User: What surface does this antibody Fv cover on its target, a protein adenylyltransferase?

Target: MSVRIFIPKDRIADFCRRHHIRRLSVFGSALREDFREDSDVDILVEFEPGHAPGLLKFARMERELAQLLGGRKVDLRTPEDLSRYFREEVLKEAEVQYAQE

Starting Fv: VH: EVQLVESGGGLVQPGGSLRLSCAASGFSFGKIFMNWVRQAPGKGLEWVGEIADHLFNYTTHYAESVKGRFTISRDDSKNSLYLQMNSLKTEDTAVYYCARLRRIIFSDGDEYSNEAPWGQGTTVTVSS VL: DIVMTQTPLSLSVTPGQPASISCKSSQSLVESKGYSRLNWVLQKPGQSPQRLIYEVSNRDSGVPDRFSGSGSGTDFTLKISRVEAEDVGVYYCMQKRGPPTFGQGTKLEIK

Predicted structure:
């Protein structure tokens, strides 16, 4: 079992549709044995082309996701926030929770 | 208003050392990969290296031309980025910019997307 | 490293006329998700560089509609439909598929 936190799939899917997210994944410590109840949840999002938000909306999305995950802090990232040295590894190991067809 | 201000440039002899600083303000510095980019006189832009944020343990990567001689570091409590340059060569002569290269910000109506991700530059001259 | 080749290296344009800059990469810039990691950067005289276009065709905030980017794979183009005096400077393409590398730059001047 890769993801160590409950993910409300229907609410996550609704969140993704409302914010034009084509893919949402969990990565980082939430996939590992060292994940604790006070750990942040690292979330990777990919937006529909031309729909990535600015910083204010992005911060709002981060807070909204935290509420959906029971108040846990969320560290929200995009693949563009990562350099090549991390992006491929993160994308390869991330566990997809929502994807558009 | 996003600002990146480089300092510490100057004249130095080949084989010498110099430490550049970059002061950041107006954004969440601790969640951003930071970069150094340089521009030799009359030449184009050349990436020097990057440093990751705390989520990725501040890992650094360098262009082959500077690997082993330059060290990037940061102090998130001071919103500062550093470039330690050792064993300097005449080909290191350039204007050095700190830069935020990693976030795509789509435009319409977003306050942050109007701000330049590059600093003003600081000049390093390596000459006898 | 991925080599970026720009043409032309210099461009002199009568105001109001179009301009076009080509950028070719030595390797495909398409990642596994279909994104092409190519940006356009402008350095105006006496200023630091600023981003114009990201991911081939998306304009940064405040960039006029007269700027457009296109292309895929290894071939990319920046077009200015109607050049204005404020557009002078050096235009660079930049790839972010691998360690960032820049084209040689295209100097745009007004006739």
């Amino acid at each position: 079992m890769s993801v160590r936190i409950f993910i409300p799939k229907d609410r996550i899917a609704d969140f993704c549709r409302r914010h034009h997210i084509r893919r949402l994944s969990v990565f980082g410590s939430a996939l590992r044995e060292d994940f604790r109840e006070d750990s942040d949840v690292d979330i990777l999002v990919e937006f529909e082309p031309g729909h990535a938000p600015g910083l204010l909306k992005f911060a709002r999305m981060e807070r909204e996701l935290a509420q959906l995950l029971g108040g846990r802090k969320v560290d929200l990232r995009t693949p563009e926030d990562l350099s090549r040295y991390f992006r491929e590894e993160v994308l390869k190991e991330a566990e997809v929770q929502y994807a558009q067809e | 208003e996003v600002q990146l201000v480089e300092s510490g440039g100057g004249l130095v002899q080949p084989g010498g050392s110099l430490r550049l600083s970059c002061a950041a303000s107006g954004f969440s510095f601790g969640k951003i990969f930071m970069n150094w980019v340089r521009q030799a006189p009359g030449k184009g832009l050349e990436w020097v290296g990057e440093i990751a944020d705390h989520l990725f343990n501040y890992t650094t990567h360098y262009a082959e031309s500077v690997k082993g001689r330059f060290t990037i570091s940061r102090d998130d409590s001071k919103n500062s980025l550093y470039l330690q340059m050792n064993s300097l060569k005449t080909e290191d002569t350039a204007v050095y910019y700190c830069a935020r290269l990693r976030r795509i910000i789509f435009s319409d109506g977003d306050e942050y997307s109007n701000e330049a991700p590059w600093g003003q530059g600081t000049t390093v001259t390596v000459s006898s | 490293d991925i080599v970026m080749t720009q043409t032309p290296l210099s461009l002199s344009v009568t105001p109001g006329q179009p301009a076009s800059i080509s950028c070719k990469s030595s390797q495909s810039l398409v990642e596994s998700k279909g994104y092409s990691r190519l940006n356009w950067v402008l350095q105006k005289p006496g200023q630091s560089p600023q981003r114009l276009i990201y991911e081939v065709s998306n304009r940064d905030s405040g960039v006029p509609d007269r700027f457009s980017g296109s292309g895929s794979g290894t071939d990319f183009t920046l077009k200015i439909s109607r050049v204005e005096a404020e557009d002078v400077g050096v235009y660079y393409c930049m790839q972010k598929r691998g360690p960032p590398t820049f084209g040689q730059g295209t100097k745009l001047e007004i006739k």

Advisor: The modelled site spans helices, strands and their connecting loops, mixing hydrophobic side chains with charged ones. All structures and binding outcomes here are computed, with no measurement behind them. H: and L: mark the antibody's heavy and light chains, and unprefixed residues belong to the target. Numbering is sequential along each chain.

User: What does H:R102G do in CDR-H3?

Advisor: The starting Fv cannot be placed reliably, so the arginine's contacts are unknown. The mutation is predicted to strengthen binding, and this design becomes the baseline, the best so far, on which the next is built. Glycine only grazes E80, which suggests that the benefit comes from removing an obstructive side chain or freeing the loop.

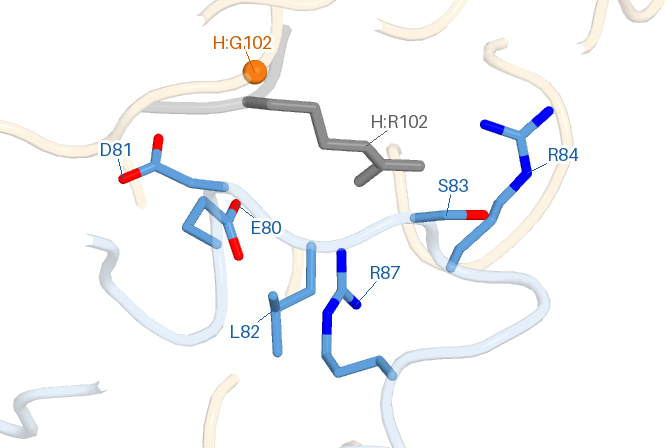
H:R102G near E80, D81, L82, S83, R84 and R87, with the old side chain gray, the new residue orange and the target blue. Only one of the repeated predictions is pictured each time, with dashes for its possible hydrogen bonds; the discussion ignores those that don't recur across predictions.

User: And H:D53F, in CDR-H2?

Advisor: The aspartate forms a salt bridge with R77. Predicted affinity falls sharply, so the baseline stands. The variant has no dependable pose, perhaps because this baseline needs that charge pair as an anchor.

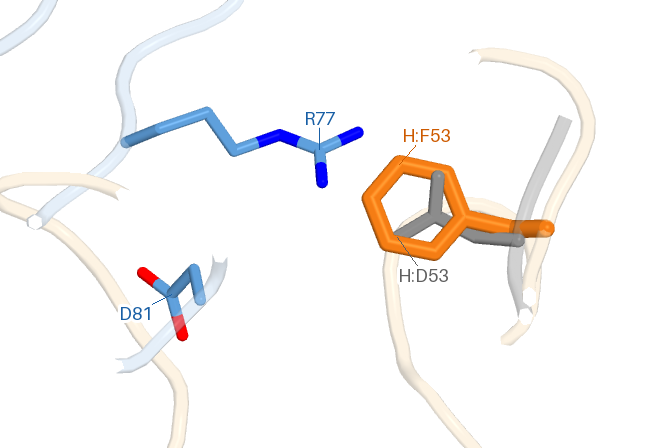
H:D53F laid onto the earlier design's pose, beside R77 and D81.

User: How about H:R103K in CDR-H3?

Advisor: The arginine lies against F58 and pairs with the charge of D81. This design is expected to be a weaker binder and is set aside. Lysine only brushes D81. It keeps the charge, but probably cannot replace the reach and flat face of arginine's guanidinium group.

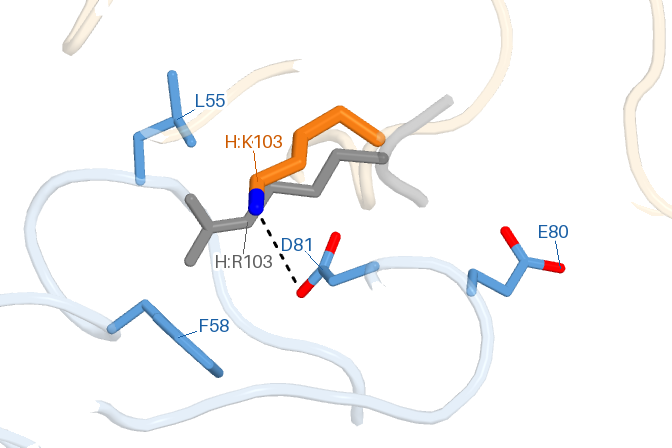
H:R103K with L55, F58, E80 and D81.

User: What about H:E115L in the same loop?

Advisor: The glutamate rests on target L55 and hydrogen-bonds to its backbone. Predicted affinity rises, and the mutation is kept. Leucine has no lasting target contact, but H:K31 now meets D75, H:D110 meets K57, and the H:R103 backbone hydrogen-bonds to D81. The gain may be indirect, through how the loop settles.

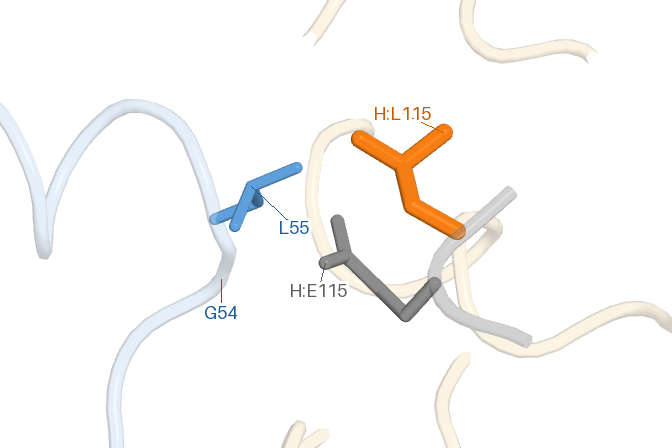
H:E115L beside target G54 and L55.

User: Does H:Y112V, also in CDR-H3, matter?

Advisor: In this baseline, the tyrosine has no consistent partner on the target. Predicted affinity is about the same, so tyrosine stays. Valine finds no partner either. Elsewhere, H:D108 replaces H:D110 against K57 and L:N58 reaches P49, with no evident net benefit.

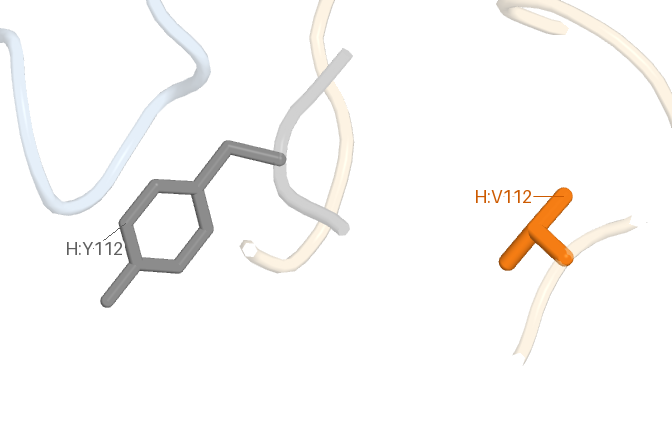
H:Y112V with the old binder laid onto the new pose and no target residue near enough to draw.

User: What happens with H:F56H in CDR-H2?

Advisor: The phenylalanine nestles against L82, F86 and V90. Histidine is predicted to weaken binding and is not kept. It touches L82, S83 and F86 and hydrogen-bonds to the S83 backbone, but leaves V90, while H:F33 loses L82 and F86. A smaller, polar ring probably suits this hydrophobic patch less well.

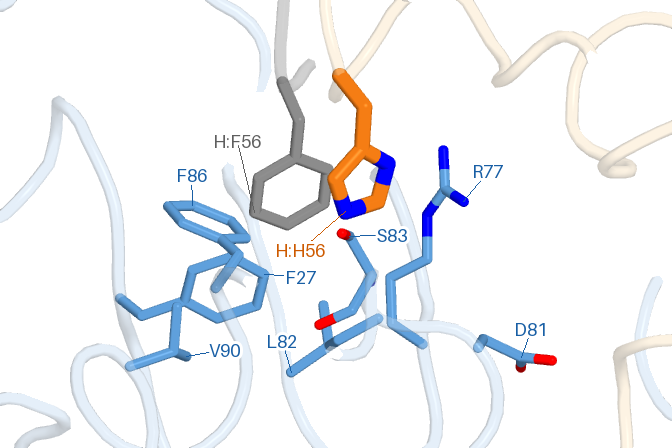
H:F56H among F27, R77, D81, L82, S83, F86 and V90.

User: And H:D110S, back in CDR-H3?

Advisor: The aspartate sits against K57 in a salt bridge. The design is about level by the score, leaving the baseline unchanged. Serine makes no persistent target contact, so that bridge seems to contribute little, as is common for charge pairs exposed to water.

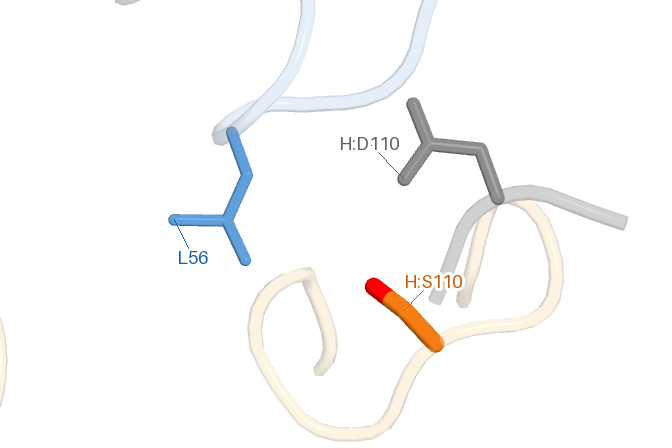
H:D110S near target L56, with the old binder laid onto the new pose.

User: In the light chain, what does L:R37K do?

Advisor: This CDR-L1 arginine forms a salt bridge with E80 and lies against R87 despite their like charges. The lysine design is inferior by the score and is dropped. Lysine loses both contacts yet stays near R87's charge, so it plausibly bears the repulsion without the compensation.

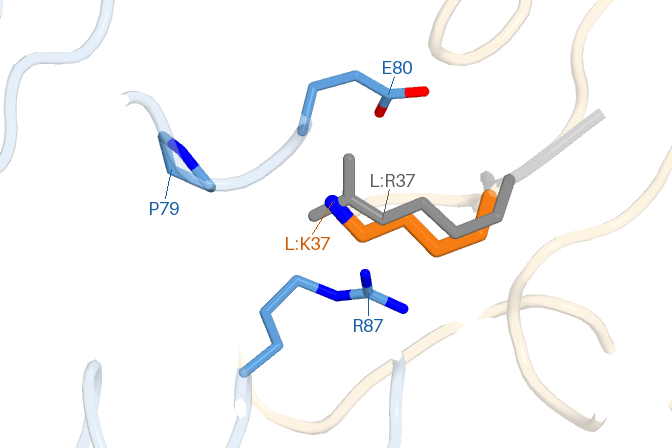
L:R37K with P79, E80 and R87.

User: How does L:K33S fare in that loop?

Advisor: The lysine leans on target L91. The serine design is expected to be a stronger binder and becomes the baseline. Serine scarcely reaches L91, and H:D110 loses its packing against K57. These contacts do not explain the gain.

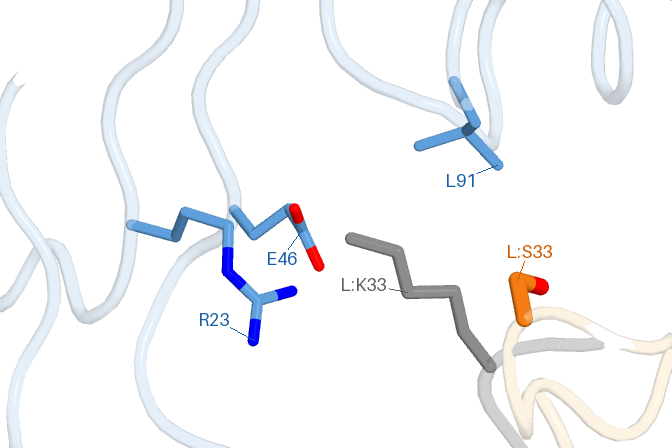
L:K33S near target R23, E46 and L91.

User: What about H:F33L in CDR-H1?

Advisor: The ring covers L82, S83 and F86. Predicted affinity falls, so phenylalanine remains. Leucine holds only S83, and H:E50 trades its contacts with S83 and Y85 for a salt bridge to R84. Hydrophobicity alone seems insufficient without the ring's breadth.

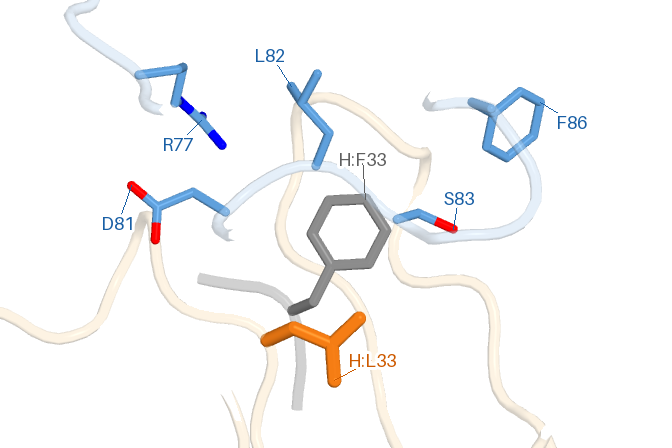
H:F33L with R77, D81, L82, S83 and F86.

User: What does H:D53F do on the current baseline?

Advisor: The aspartate still forms its salt bridge with R77. This time the mutation is predicted to strengthen binding, and it is carried forward. The ring lies against R77 and the pose shifts. H:K31 exchanges a salt bridge with E62 for bridges with D40 and D75, while H:F56 leaves L82.

An aromatic face can pair well with arginine, but the same mutation fared far worse earlier. H:E115L/L:K33S, added since then, may make the shifted pose accessible, though their roles cannot be separated.

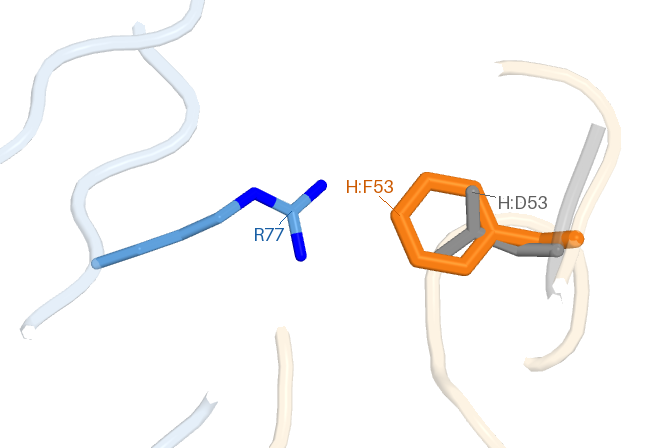
H:D53F beside R77, with the old binder laid onto the new pose.

User: And H:T59V, further along CDR-H2?

Advisor: The threonine touches F86. This design is inferior by the score and is not retained. The similarly shaped valine also touches F86, and L:Y35 gains packing against R22. The hydroxyl may matter, but the contacts offer no clear reason.

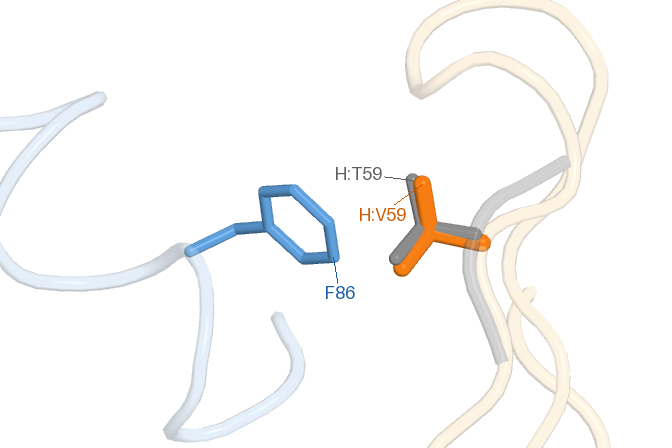
H:T59V beside F86.

User: How does H:R103V compare?

Advisor: The arginine now rests on F58 and D81, with its backbone hydrogen-bonded to D81. Valine is predicted to weaken binding, so the baseline holds. It makes only glancing contact with D81. As with lysine, the likely problem is a failure to span F58 and D81.

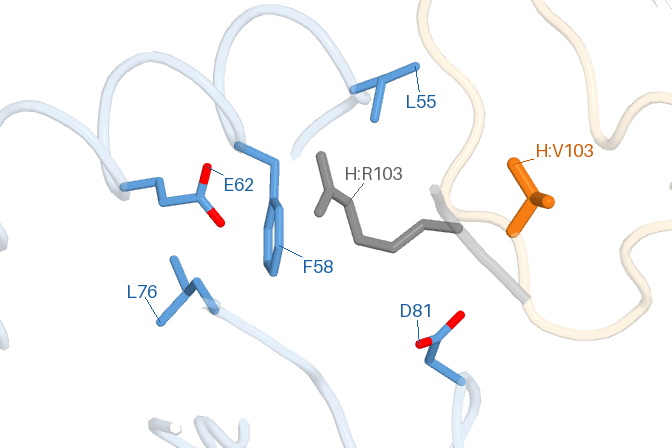
H:R103V among target L55, F58, E62, L76 and D81.

User: What about H:L101R in CDR-H3?

Advisor: The leucine just skims E80. Predicted affinity falls steeply, and the mutation is discarded. Arginine hydrogen-bonds to the backbones of E80 and L82 and presses against D81, L82 and S83, but approaches the positive R87. The pose shifts, separating H:K31 from D75 and H:R103 from F58. Its bulk and charge probably disrupt more than its new contacts repay.

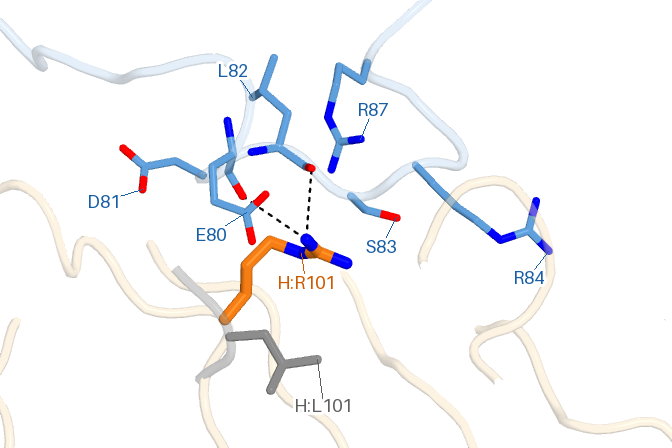
H:L101R with E80, D81, L82, S83, R84 and R87.

User: What follows from reversing a charge with L:R37E?

Advisor: In this baseline, the arginine contacts P79 and R87 and bridges to E80. The design is expected to be a much weaker binder, so arginine stays. Glutamate still touches R87 but puts a negative charge beside E80, which also loses its hydrogen bond with L:N39. Repulsion between the acids is the likely cause.

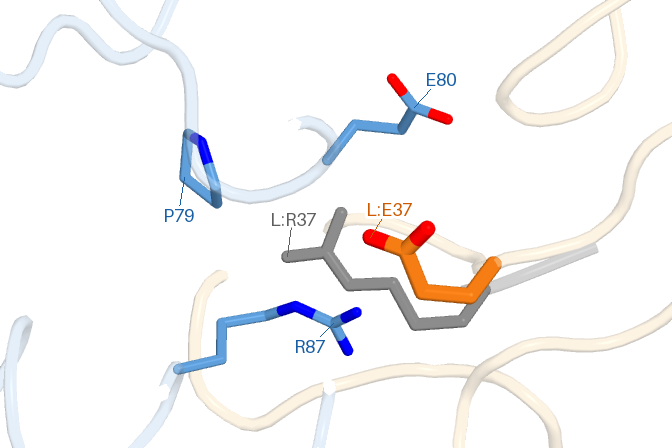
L:R37E with P79, E80 and R87.

User: And L:R37Y?

Advisor: It replaces the same arginine, with its contacts to P79, E80 and R87. Predicted affinity is essentially unchanged, and so the baseline is retained. Tyrosine lies against both E80 and R87 without a salt bridge. Taken with lysine and glutamate, this suggests that engaging both residues matters more than carrying a positive charge.

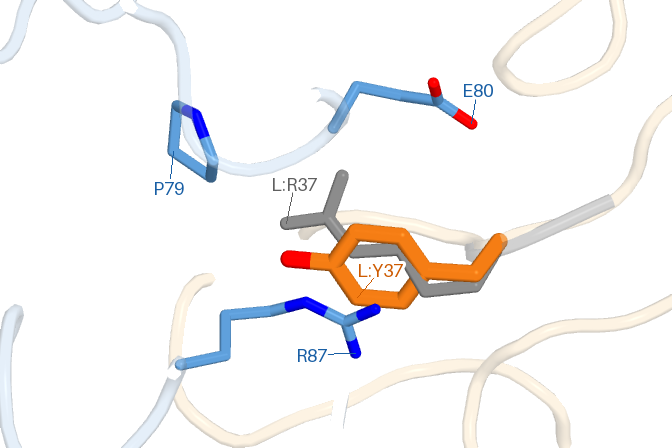
L:R37Y with P79, E80 and R87.

User: What does H:F33V do?

Advisor: The phenylalanine still spans L82, S83 and F86. The valine design is far inferior by the score and is rejected. Valine hardly reaches D81 and S83, and the pose shifts, costing the H:K31 bridge to D40 and the H:W47 contact with Y85. Together with the leucine result, this suggests that the large ring helps seat the heavy chain.

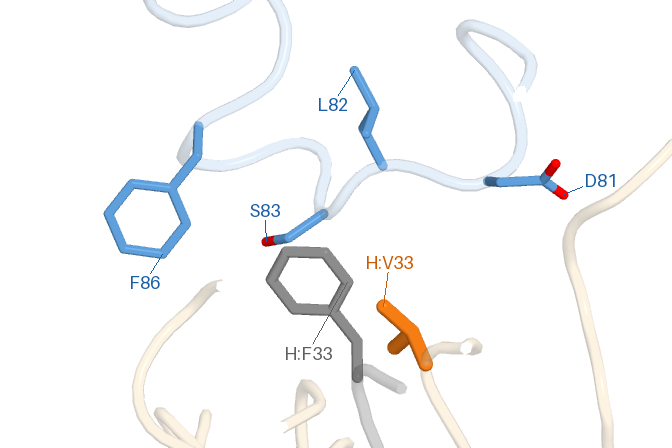
H:F33V with D81, L82, S83 and F86.

User: Which design ranks highest overall?

Advisor: H:D53F/H:R102G/H:E115L/L:K33S has a confidently modelled interface and is expected to be a much stronger binder than the start.

Its sequence: VH: EVQLVESGGGLVQPGGSLRLSCAASGFSFGKIFMNWVRQAPGKGLEWVGEIAFHLFNYTTHYAESVKGRFTISRDDSKNSLYLQMNSLKTEDTAVYYCARLGRIIFSDGDEYSNLAPWGQGTTVTVSS VL: DIVMTQTPLSLSVTPGQPASISCKSSQSLVESSGYSRLNWVLQKPGQSPQRLIYEVSNRDSGVPDRFSGSGSGTDFTLKISRVEAEDVGVYYCMQKRGPPTFGQGTKLEIK

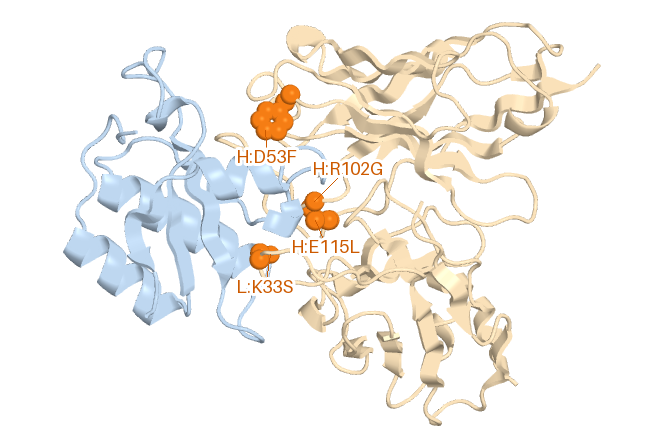
The whole final complex, with the target pale blue, the binder pale orange and side chains that differ from the start as orange spheres.

User: So what does this target want from a binder?

Advisor: The predictions favor broad, nonpolar rings at H:F33 and H:F56 over the patch formed by L82, F86 and V90. Nearby, H:W47, H:E50 and H:H61 meet Y85, and threonine is preferred to valine at H:T59. They favor arginine at H:R103 to span F58 and D81, with glycine before it at H:G102. At L:R37, either arginine or tyrosine engages E80 and R87, while L:N39 and L:K96 supply further polar contacts to E80.

H:F53 against R77 is favored only in the later background, where H:K31 pairs with D40 and D75. H:L115 and L:S33 are preferred to the charged residues they replace, despite making little direct contact.

The predictions argue against shrinking H:F33, making H:F56 polar, swapping H:R103 or L:R37 for lysine, placing an acid at L:R37, or crowding arginine in at H:L101. They favor side chains whose shape and charge preserve the surrounding interface over those that merely add contacts.